Learning a binding surface by substitution: a minibinder against 4a-hydroxytetrahydrobiopterin dehydratase

The surface covered here is part helix and part strand. Helical residues offer a mostly greasy patch with a few polar and charged groups, and beside them runs a strand whose backbone can pair with a strand of the binder. The target is 4a-hydroxytetrahydrobiopterin dehydratase from Trebonia sp., an enzyme that helps regenerate the tetrahydrobiopterin cofactor. Structures and outcomes alike are computed, not measured: they are a model's predictions of binding, judged from how it scores the interface.

Target sequence: MDKLTSQQVTAELGTTPGWDVADGQLTRTVTRKDFRDALLYVNAIGYLAEQANHHPDIAITSWNKVTLHLVTHSAGGLTAKDFALARQISELG

Starting binder, 82 residues: SFEEELEFFFKDKPYITLKYKGNVFLFDLDTMEIVMILVEIGKDSYKVYFFSDIEFKDEYMEESVEVGRELLEEFLERRRRR

Computed backbone of the complex, before any changes:
């Protein structure tokens, strides 16, 4: 999968609500209701990641804040599959 | 010995988490497999490792997987005694 140009990233980001680009990666932070809900959210993301064969970096902080990072390491940057997975994750809430 | 448990359902399948020495292990109770390990990085803070993404070359994570399997076995034994 080919690394996107800066112009392509800007275009893709325009159709990827709830996500930002920082340090060459897609990033999203979501505050969940509680730790149980954060676990449900992370588990749902894991299901999507397995289907896509592409996994975000995930951290839970302050027991209910979920921070996600997406990048395609083998391409050295963002690719279309990063944005496709990001859009699916946004549909979870 | 695990410290606490949390059960939930996803796609009508039961999952549990078992906490041990600060780390949280998530299991799919239908398949009896580890789904992910939440490694403590601070108070109430975790980095998530997906089981499918864990390489067996990482001796540290390999040991964590074995710990997880022992925790699940202990959980099942406790449930049988009820």

On the target, the helical part includes F35, R36, L39, L40, V42, N43, G46 and Y47. The strand part runs from D57 to T61, with H55 and P56 before it and S62 and W63 after it. The starting binder lays F8 and F10, on its strand 1, against the helical part. Its strand 5 runs along the target strand, where Y46 and V48 form backbone hydrogen bonds with the target's I60 and I58. Each trial below alters the working design, meaning the best one so far. Try to guess each result before reading the solution.

Problem: Trial 1 makes two substitutions on binder strand 5, Y46->Q and V48->Y. What happens to binding?

Solution: The pair is predicted to weaken binding greatly, and the working design stays as it is. Before the change, Y46 rests on the target's F35 and V48 on V42 and I58, with both pairing backbones. Afterwards the model cannot place either new residue with confidence. Probably glutamine is a poor partner for an aromatic ring and tyrosine is too bulky for valine's place, but the two effects cannot be separated here.

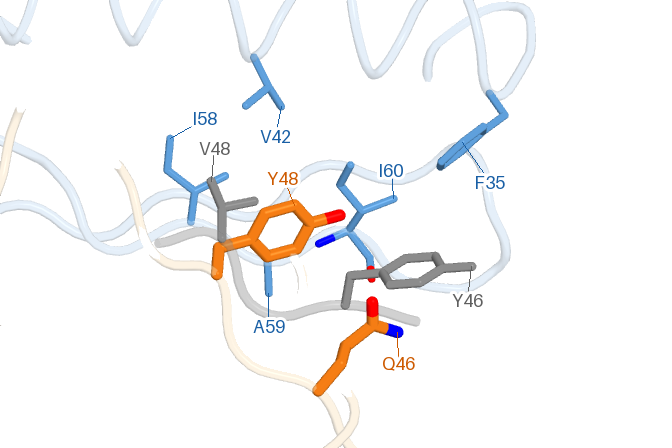
Close-up of Y46->Q and V48->Y laid onto the earlier design's pose, with the old side chains gray, the new ones orange and the target's F35, V42, I58, A59 and I60 blue. Throughout, dashed lines are the polar contacts of just the one model drawn; some don't hold up in repeat predictions, and the text doesn't count them.

Problem: Trial 2 combines S45->G, on strand 5, with S52->P, in the loop that follows. Does the interface tolerate both?

Solution: Predicted affinity is lower, so neither substitution is kept. S45 had leaned on the target's T61, and glycine leaves only a faint touch there. S52 had hydrogen-bonded to E50 and H55, while proline makes no lasting contact. Elsewhere, D44 loses a backbone hydrogen bond with W63 and F50 loses H55, although M36, L38 and V48 each pick up a contact. A likely reason is that proline's side chain cannot hydrogen-bond as serine's does, but the share owed to each substitution is unknown.

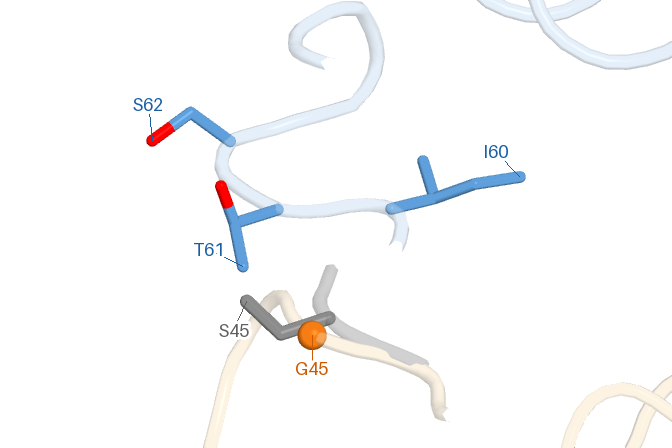
Close-up of S45->G with the target's I60, T61 and S62.

Problem: Trial 3 pairs K11->V, on strand 1, with V48->Q, on strand 5. Which way does binding move?

Solution: Computed binding goes down sharply, and the working design is unchanged. K11 had lain against the target's Y47, a contact that valine does not hold. Q48 keeps the backbone pairing with I58 and still touches that residue, but V42 is lost. F8 and F10 also shift their contacts along the helical surface. Glutamine's polarity may suit the nonpolar V42 and I58 badly, yet the trial does not say which substitution does the harm.

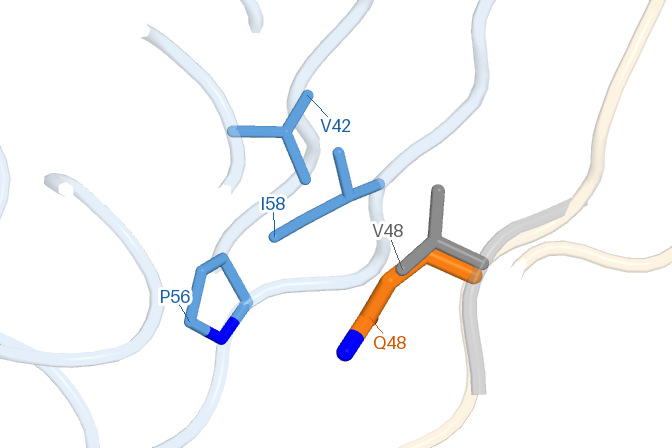
Close-up of V48->Q with the target's V42, P56 and I58.

Problem: Trial 4 returns to strand 1 with a single substitution, K11->L. Is a longer greasy side chain any use here?

Solution: Yes: K11->L is predicted to strengthen binding, and it joins the working design. Lysine already lay against the target's Y47, and leucine keeps that contact. The binder's L26 also gains a contact with N43. The simplest inference is that a nonpolar side chain suits the ring of Y47 better than a charged one.

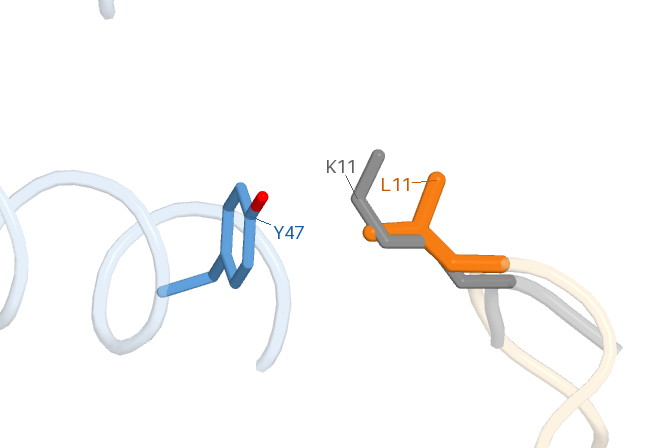
Close-up of K11->L with the target's Y47.

Problem: Trial 5 makes L26->T, on strand 3, and D44->G, in the loop before strand 5. What do a small polar residue and a bare glycine do?

Solution: Together they raise predicted affinity, and both are carried forward. L26 had only rested against the target's N43, whereas T26 hydrogen-bonds to it. G44 gives up the side-chain contact with W63 but keeps the backbone hydrogen bonds with S62 and W63. F8 now meets F35 and L39 instead of L40 and N43, and F10 gains R36 and L39, while E7 loses a backbone hydrogen bond to R36. Threonine's polarity plausibly suits N43, though the gain belongs to the pair and cannot be divided.

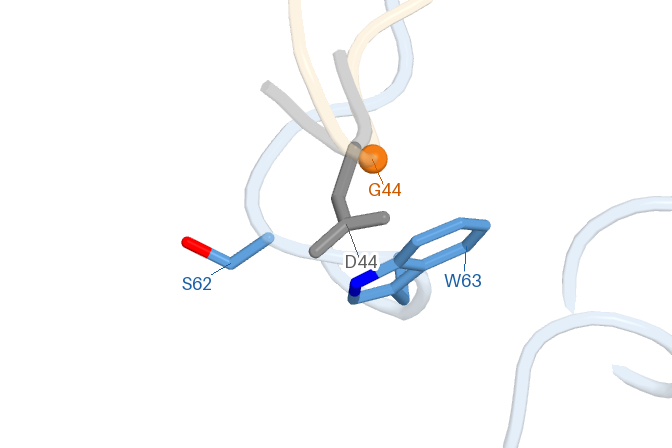
Close-up of D44->G with the target's S62 and W63.

Problem: Trial 6 applies D12->G near the end of strand 1. Does the aspartate side chain matter?

Solution: It appears to matter a great deal, since predicted affinity is far lower without it. The substitution is dropped. D12 touches the target's L40 and hydrogen-bonds to N43, and glycine makes no steady contact with the target. F8 slides back to L40 and N43, and F10 loses R36. Glycine has no side chain with which to replace the bond to N43, which probably explains much of the loss.

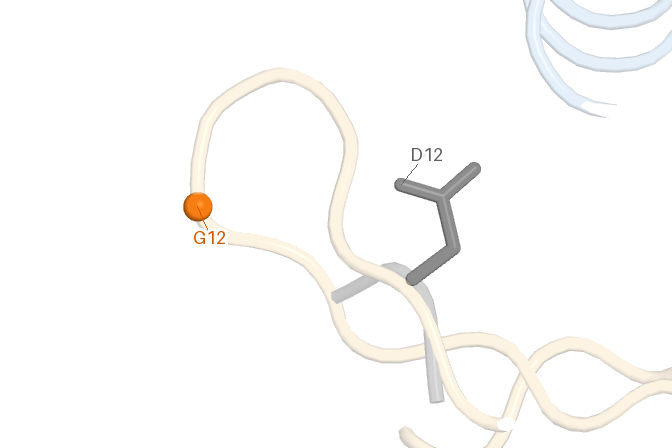
Close-up of D12->G, with the old binder laid onto the new pose and no target residue close enough to be drawn.

Problem: Trial 7 tests F10->Y in the middle of strand 1, adding one hydroxyl to the ring. Is so small a change harmless?

Solution: No, computed binding falls steeply and F10 stays. The phenylalanine lies on the target's R36, L39 and L40, and the tyrosine keeps only the two leucines. D12 loses its hydrogen bond to N43, and V24 loses L39. An added polar group may sit badly against this leucine-rich patch.

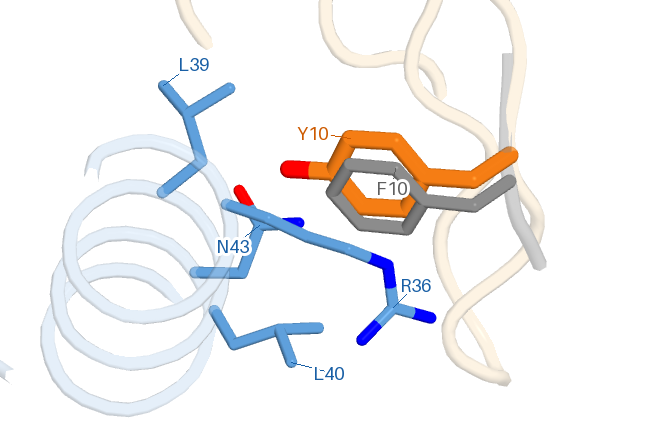
Close-up of F10->Y with the target's R36, L39, L40 and N43.

Problem: Trial 8 makes F50->T at the far end of strand 5. Can a small, partly polar residue fill in for a ring?

Solution: This substitution is predicted to weaken binding, and it is not adopted. F50 reaches the target's G46, A49, H55 and I58, while T50 touches H55 alone. M36 loses G46, K47 loses its salt bridge with D57, and S52 loses its hydrogen bond to H55. Threonine is probably just too small to cover the same surface.

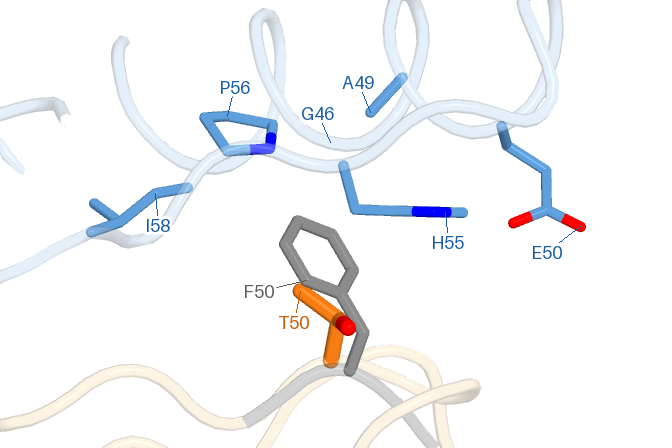
Close-up of F50->T with the target's G46, A49, E50, H55, P56 and I58.

Problem: Trial 9 makes Y46->A on strand 5, trimming the side chain almost to nothing. How much rests on that tyrosine?

Solution: A lot, it seems: predicted affinity drops by a large margin, and the working design keeps Y46. The tyrosine touches the target's F35 and I60 and pairs with I60 through its backbone. With alanine, the model no longer settles on a reliable placement at this position. Losing a large aromatic side chain beside F35 is the likely cause.

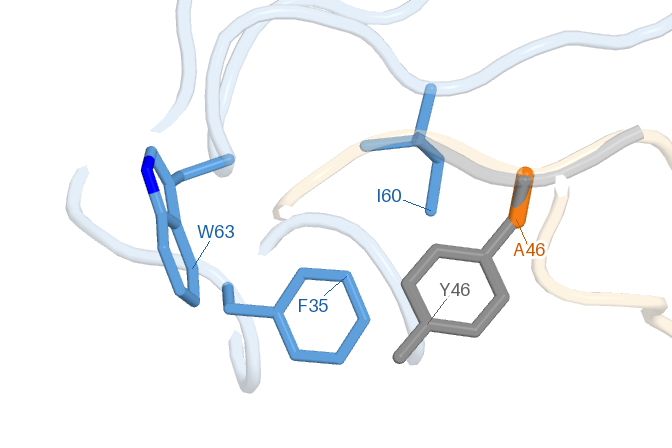
Close-up of Y46->A with the target's F35, I60 and W63.

Problem: Trial 10 makes D53->L in the loop after strand 5, exchanging a charge for grease. What follows?

Solution: Binding is predicted to become much weaker, so D53 remains. The direct contact hardly explains this, because aspartate and leucine both lie against the target's H55. What disappears is the salt bridge between the binder's K47 and the target's D57. Perhaps a negative charge simply suits the histidine better than a nonpolar chain does, but the contacts leave that open.

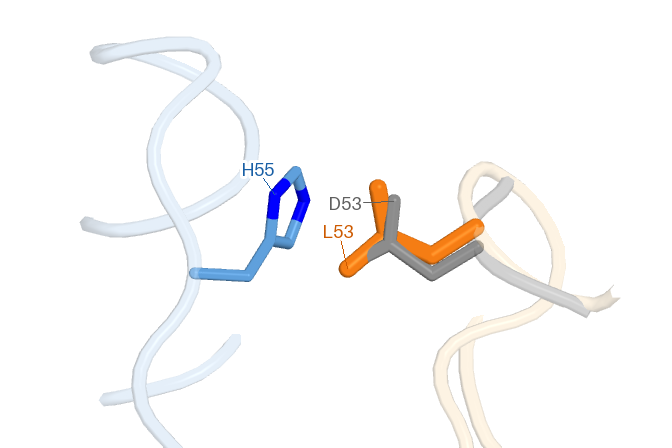
Close-up of D53->L with the target's H55.

Problem: Trial 11 joins F10->Y, on strand 1, to F50->W, on strand 5. Both positions stay aromatic, so does binding hold?

Solution: It does not; computed binding goes down, and neither substitution is kept. Y10 retains R36, L39 and L40. W50 keeps G46, H55 and I58, loses A49, and gains P56 along with a side-chain hydrogen bond to that residue's backbone. M36 loses G46. Contacts this well preserved do not account for the result, though tyrosine's extra polarity at position 10 may again count against it.

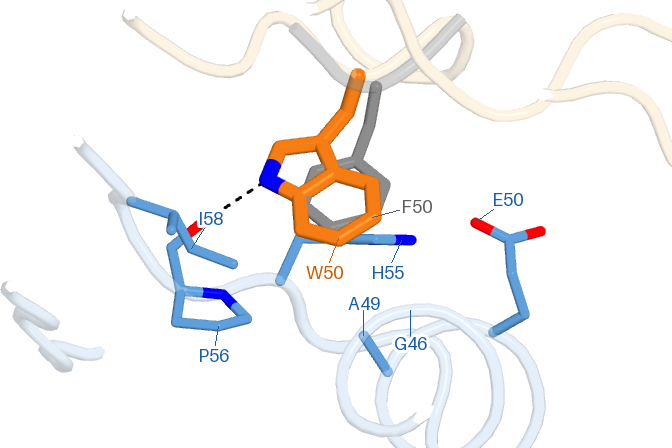
Close-up of F50->W with the target's G46, A49, E50, H55, P56 and I58.

Problem: Trial 12 makes L18->V, on strand 2, and Y46->W, on strand 5. Does a larger ring at 46 do better?

Solution: Predicted affinity is lower, and the working design is left alone. W46 keeps F35, I60 and the backbone pairing, and even adds W63. K19 and S45 gain contacts too, while position 18 has no steady target contact before or after. Nothing in these contacts explains the loss, and the two substitutions cannot be told apart.

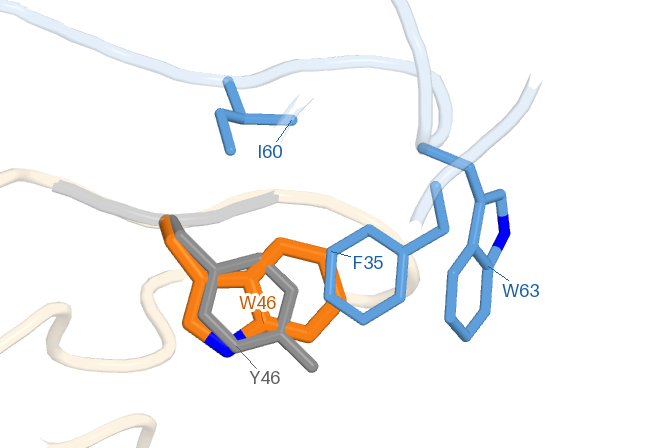
Close-up of Y46->W with the target's F35, I60 and W63.

Problem: Trial 13 makes V48->A on strand 5, a smaller side chain that is still nonpolar. Is anything lost?

Solution: Predicted affinity is practically unchanged, and with no gain to show, the substitution is not carried forward. Both residues touch the target's I58 and pair with it through the backbone. L38 gains V42 and I60, while M36 loses G46. Alanine probably passes because it remains nonpolar and fits in the space that valine leaves.

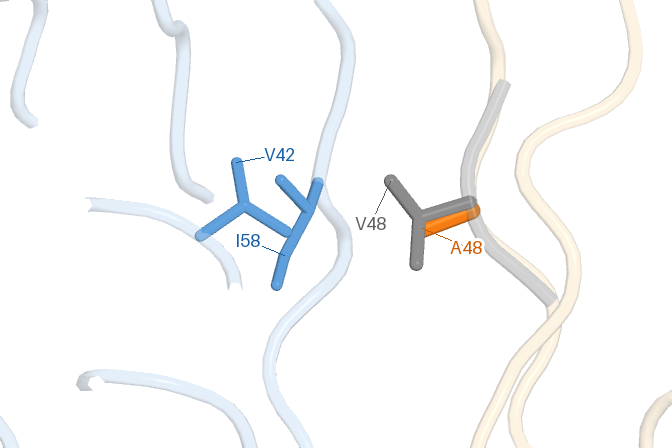
Close-up of V48->A with the target's V42 and I58.

Problem: Trial 14 makes a similar cut on strand 3, V24->A. Is it as well tolerated?

Solution: This time the change is predicted to weaken binding, and V24 stays. Valine touches the target's L39, and alanine does not reach it steadily. Also gone are the bonds from D12 to N43, K47 to D57 and S52 to H55, though F50 gains P56. Alanine is probably too short to keep the nonpolar contact with L39.

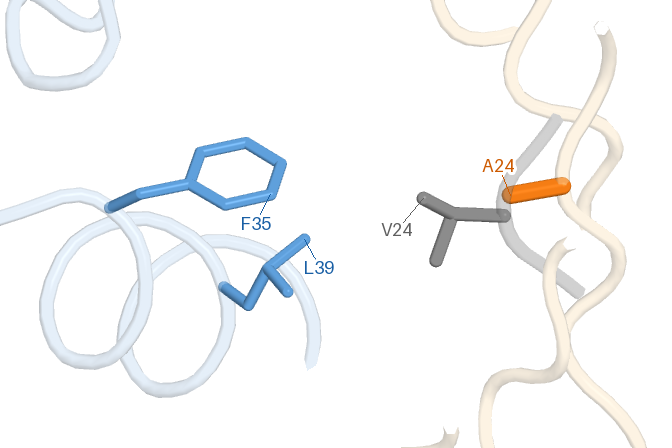
Close-up of V24->A with the target's F35 and L39.

Problem: Trial 15 combines E4->P, in the loop near the start of the binder, with F50->W, on strand 5. What becomes of the interface?

Solution: Computed binding falls a long way, and both substitutions are discarded. Position 4 has no steady target contact in either version. W50 loses all of F50's contacts, namely G46, A49, H55 and I58, and F10, M36 and S52 each lose one as well. Missing nonpolar contact around position 50 fits the fall, but which substitution sets it off remains unclear.

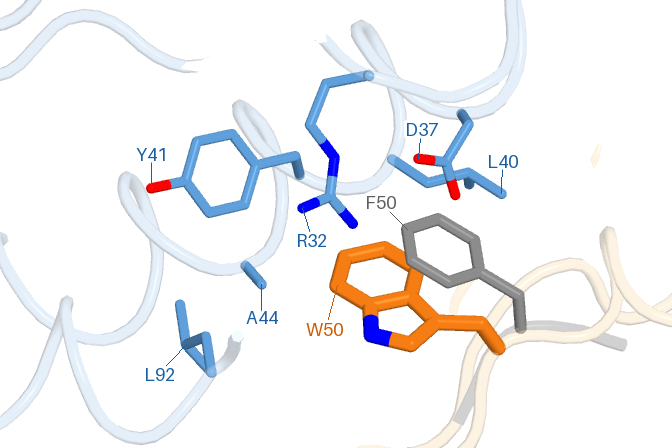
Close-up of F50->W, with the old binder laid onto the new pose and the target's R32, D37, L40, Y41, A44 and L92.

Problem: Trial 16 makes S52->Y in the loop after strand 5. Does a big aromatic side chain find a use there?

Solution: Not a good one, since predicted affinity is much lower and S52 is retained. Serine hydrogen-bonds to the target's H55; tyrosine gives that up and lies on G46 and E50 instead. On strand 1, F8 loses F35 and L39, and F10 trades L40 for F35, while D12 forms a salt bridge with R36. The likeliest reason is size, with the large ring disturbing an arrangement that suits a small residue.

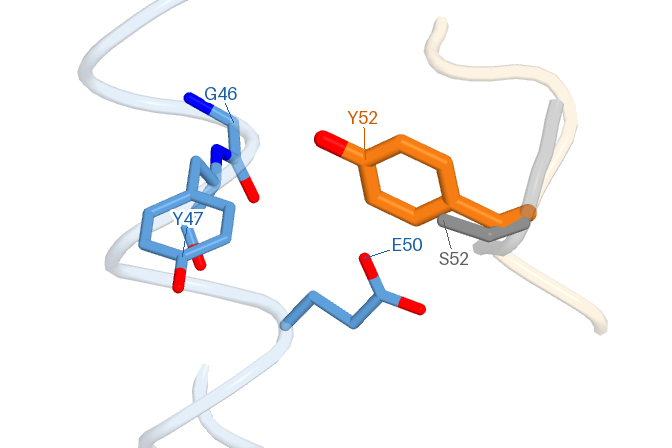
Close-up of S52->Y, with the old binder laid onto the new pose and the target's G46, Y47 and E50.

Problem: Trial 17 makes G44->M, in the loop before strand 5, and V48->Y, on the strand itself. Can this stretch take two larger side chains?

Solution: The model says no: binding is predicted to be far weaker, and the working design stands. G44 pairs through its backbone with the target's S62 and W63, and V48 pairs with I58 and touches it. Neither new residue can be placed reliably. Bulk is the probable trouble, though the trial cannot say at which position.

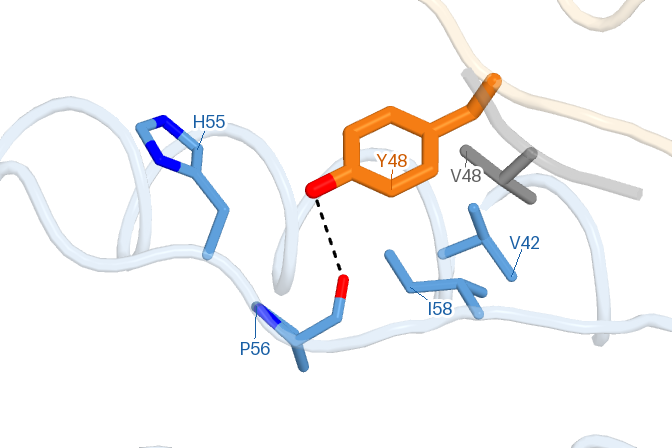
Close-up of V48->Y with the target's V42, H55, P56 and I58.

Problem: Trial 18 makes S45->V on strand 5, turning a small polar residue nonpolar. Does it help?

Solution: Computed binding stays about level, so the substitution is not taken up. S45 only grazes the target's I60, T61 and S62, while V45 rests more firmly on T61. M36 loses G46, which may cancel that small gain.

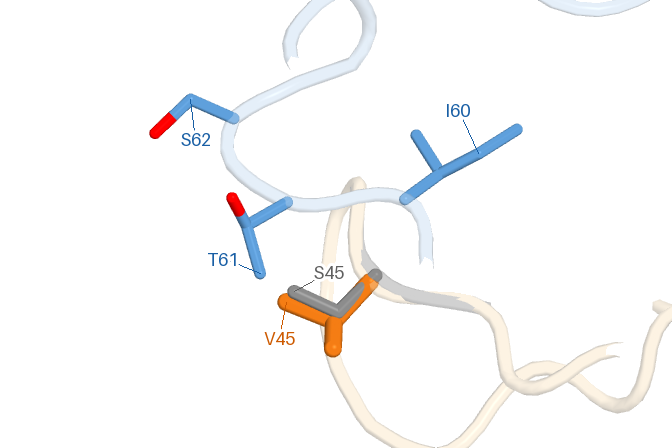
Close-up of S45->V with the target's I60, T61 and S62.

The best design overall is therefore the one reached in trial 5, which carries K11->L, L26->T and D44->G. It is predicted to bind better than the starting design.

Final binder: SFEEELEFFFLDKPYITLKYKGNVFTFDLDTMEIVMILVEIGKGSYKVYFFSDIEFKDEYMEESVEVGRELLEEFLERRRRR

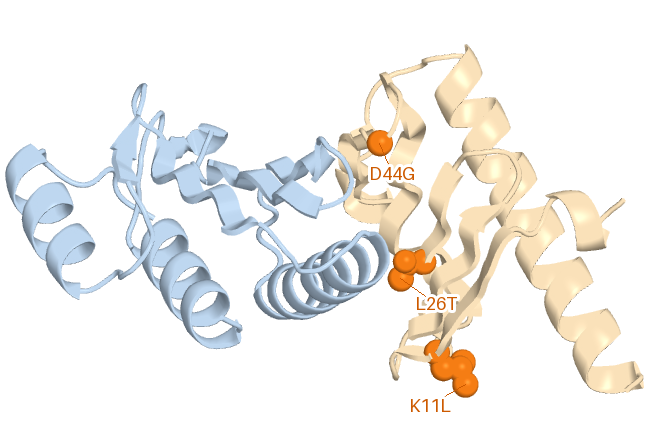
The whole final complex, with the target pale blue, the binder pale orange and the side chains that differ from the start shown as orange spheres.

What does this target want from a binder? The predictions favor a nonpolar face on strand 1 and its neighbors. Phenylalanine at 10 serves the patch of R36, L39 and L40, and tyrosine there does worse both alone and in company. Leucine at 11 suits Y47, and valine at 24 reaches L39 where alanine falls short. Around N43 the need turns polar: D12 looks important, and T26 hydrogen-bonds to the same residue, although its benefit was only seen together with glycine at 44.

Along strand 5, the predictions favor keeping the backbone pairing with I58, I60, S62 and W63. Position 46 wants tyrosine beside F35; alanine is very costly, and tryptophan looks no better, with some doubt because it was tried with another change. Position 48 accepts small nonpolar residues, valine or alanine, while glutamine and tyrosine appear only in pairs that do badly. Position 50 wants phenylalanine, since threonine covers too little, and tryptophan fails in both combinations tried. Near H55, a small serine at 52 and an acidic aspartate at 53 are the safer choices. The things to avoid are bulk at 52, probably bulk at 44 and 48, lost charge at 12 and 53, and added polarity at 10.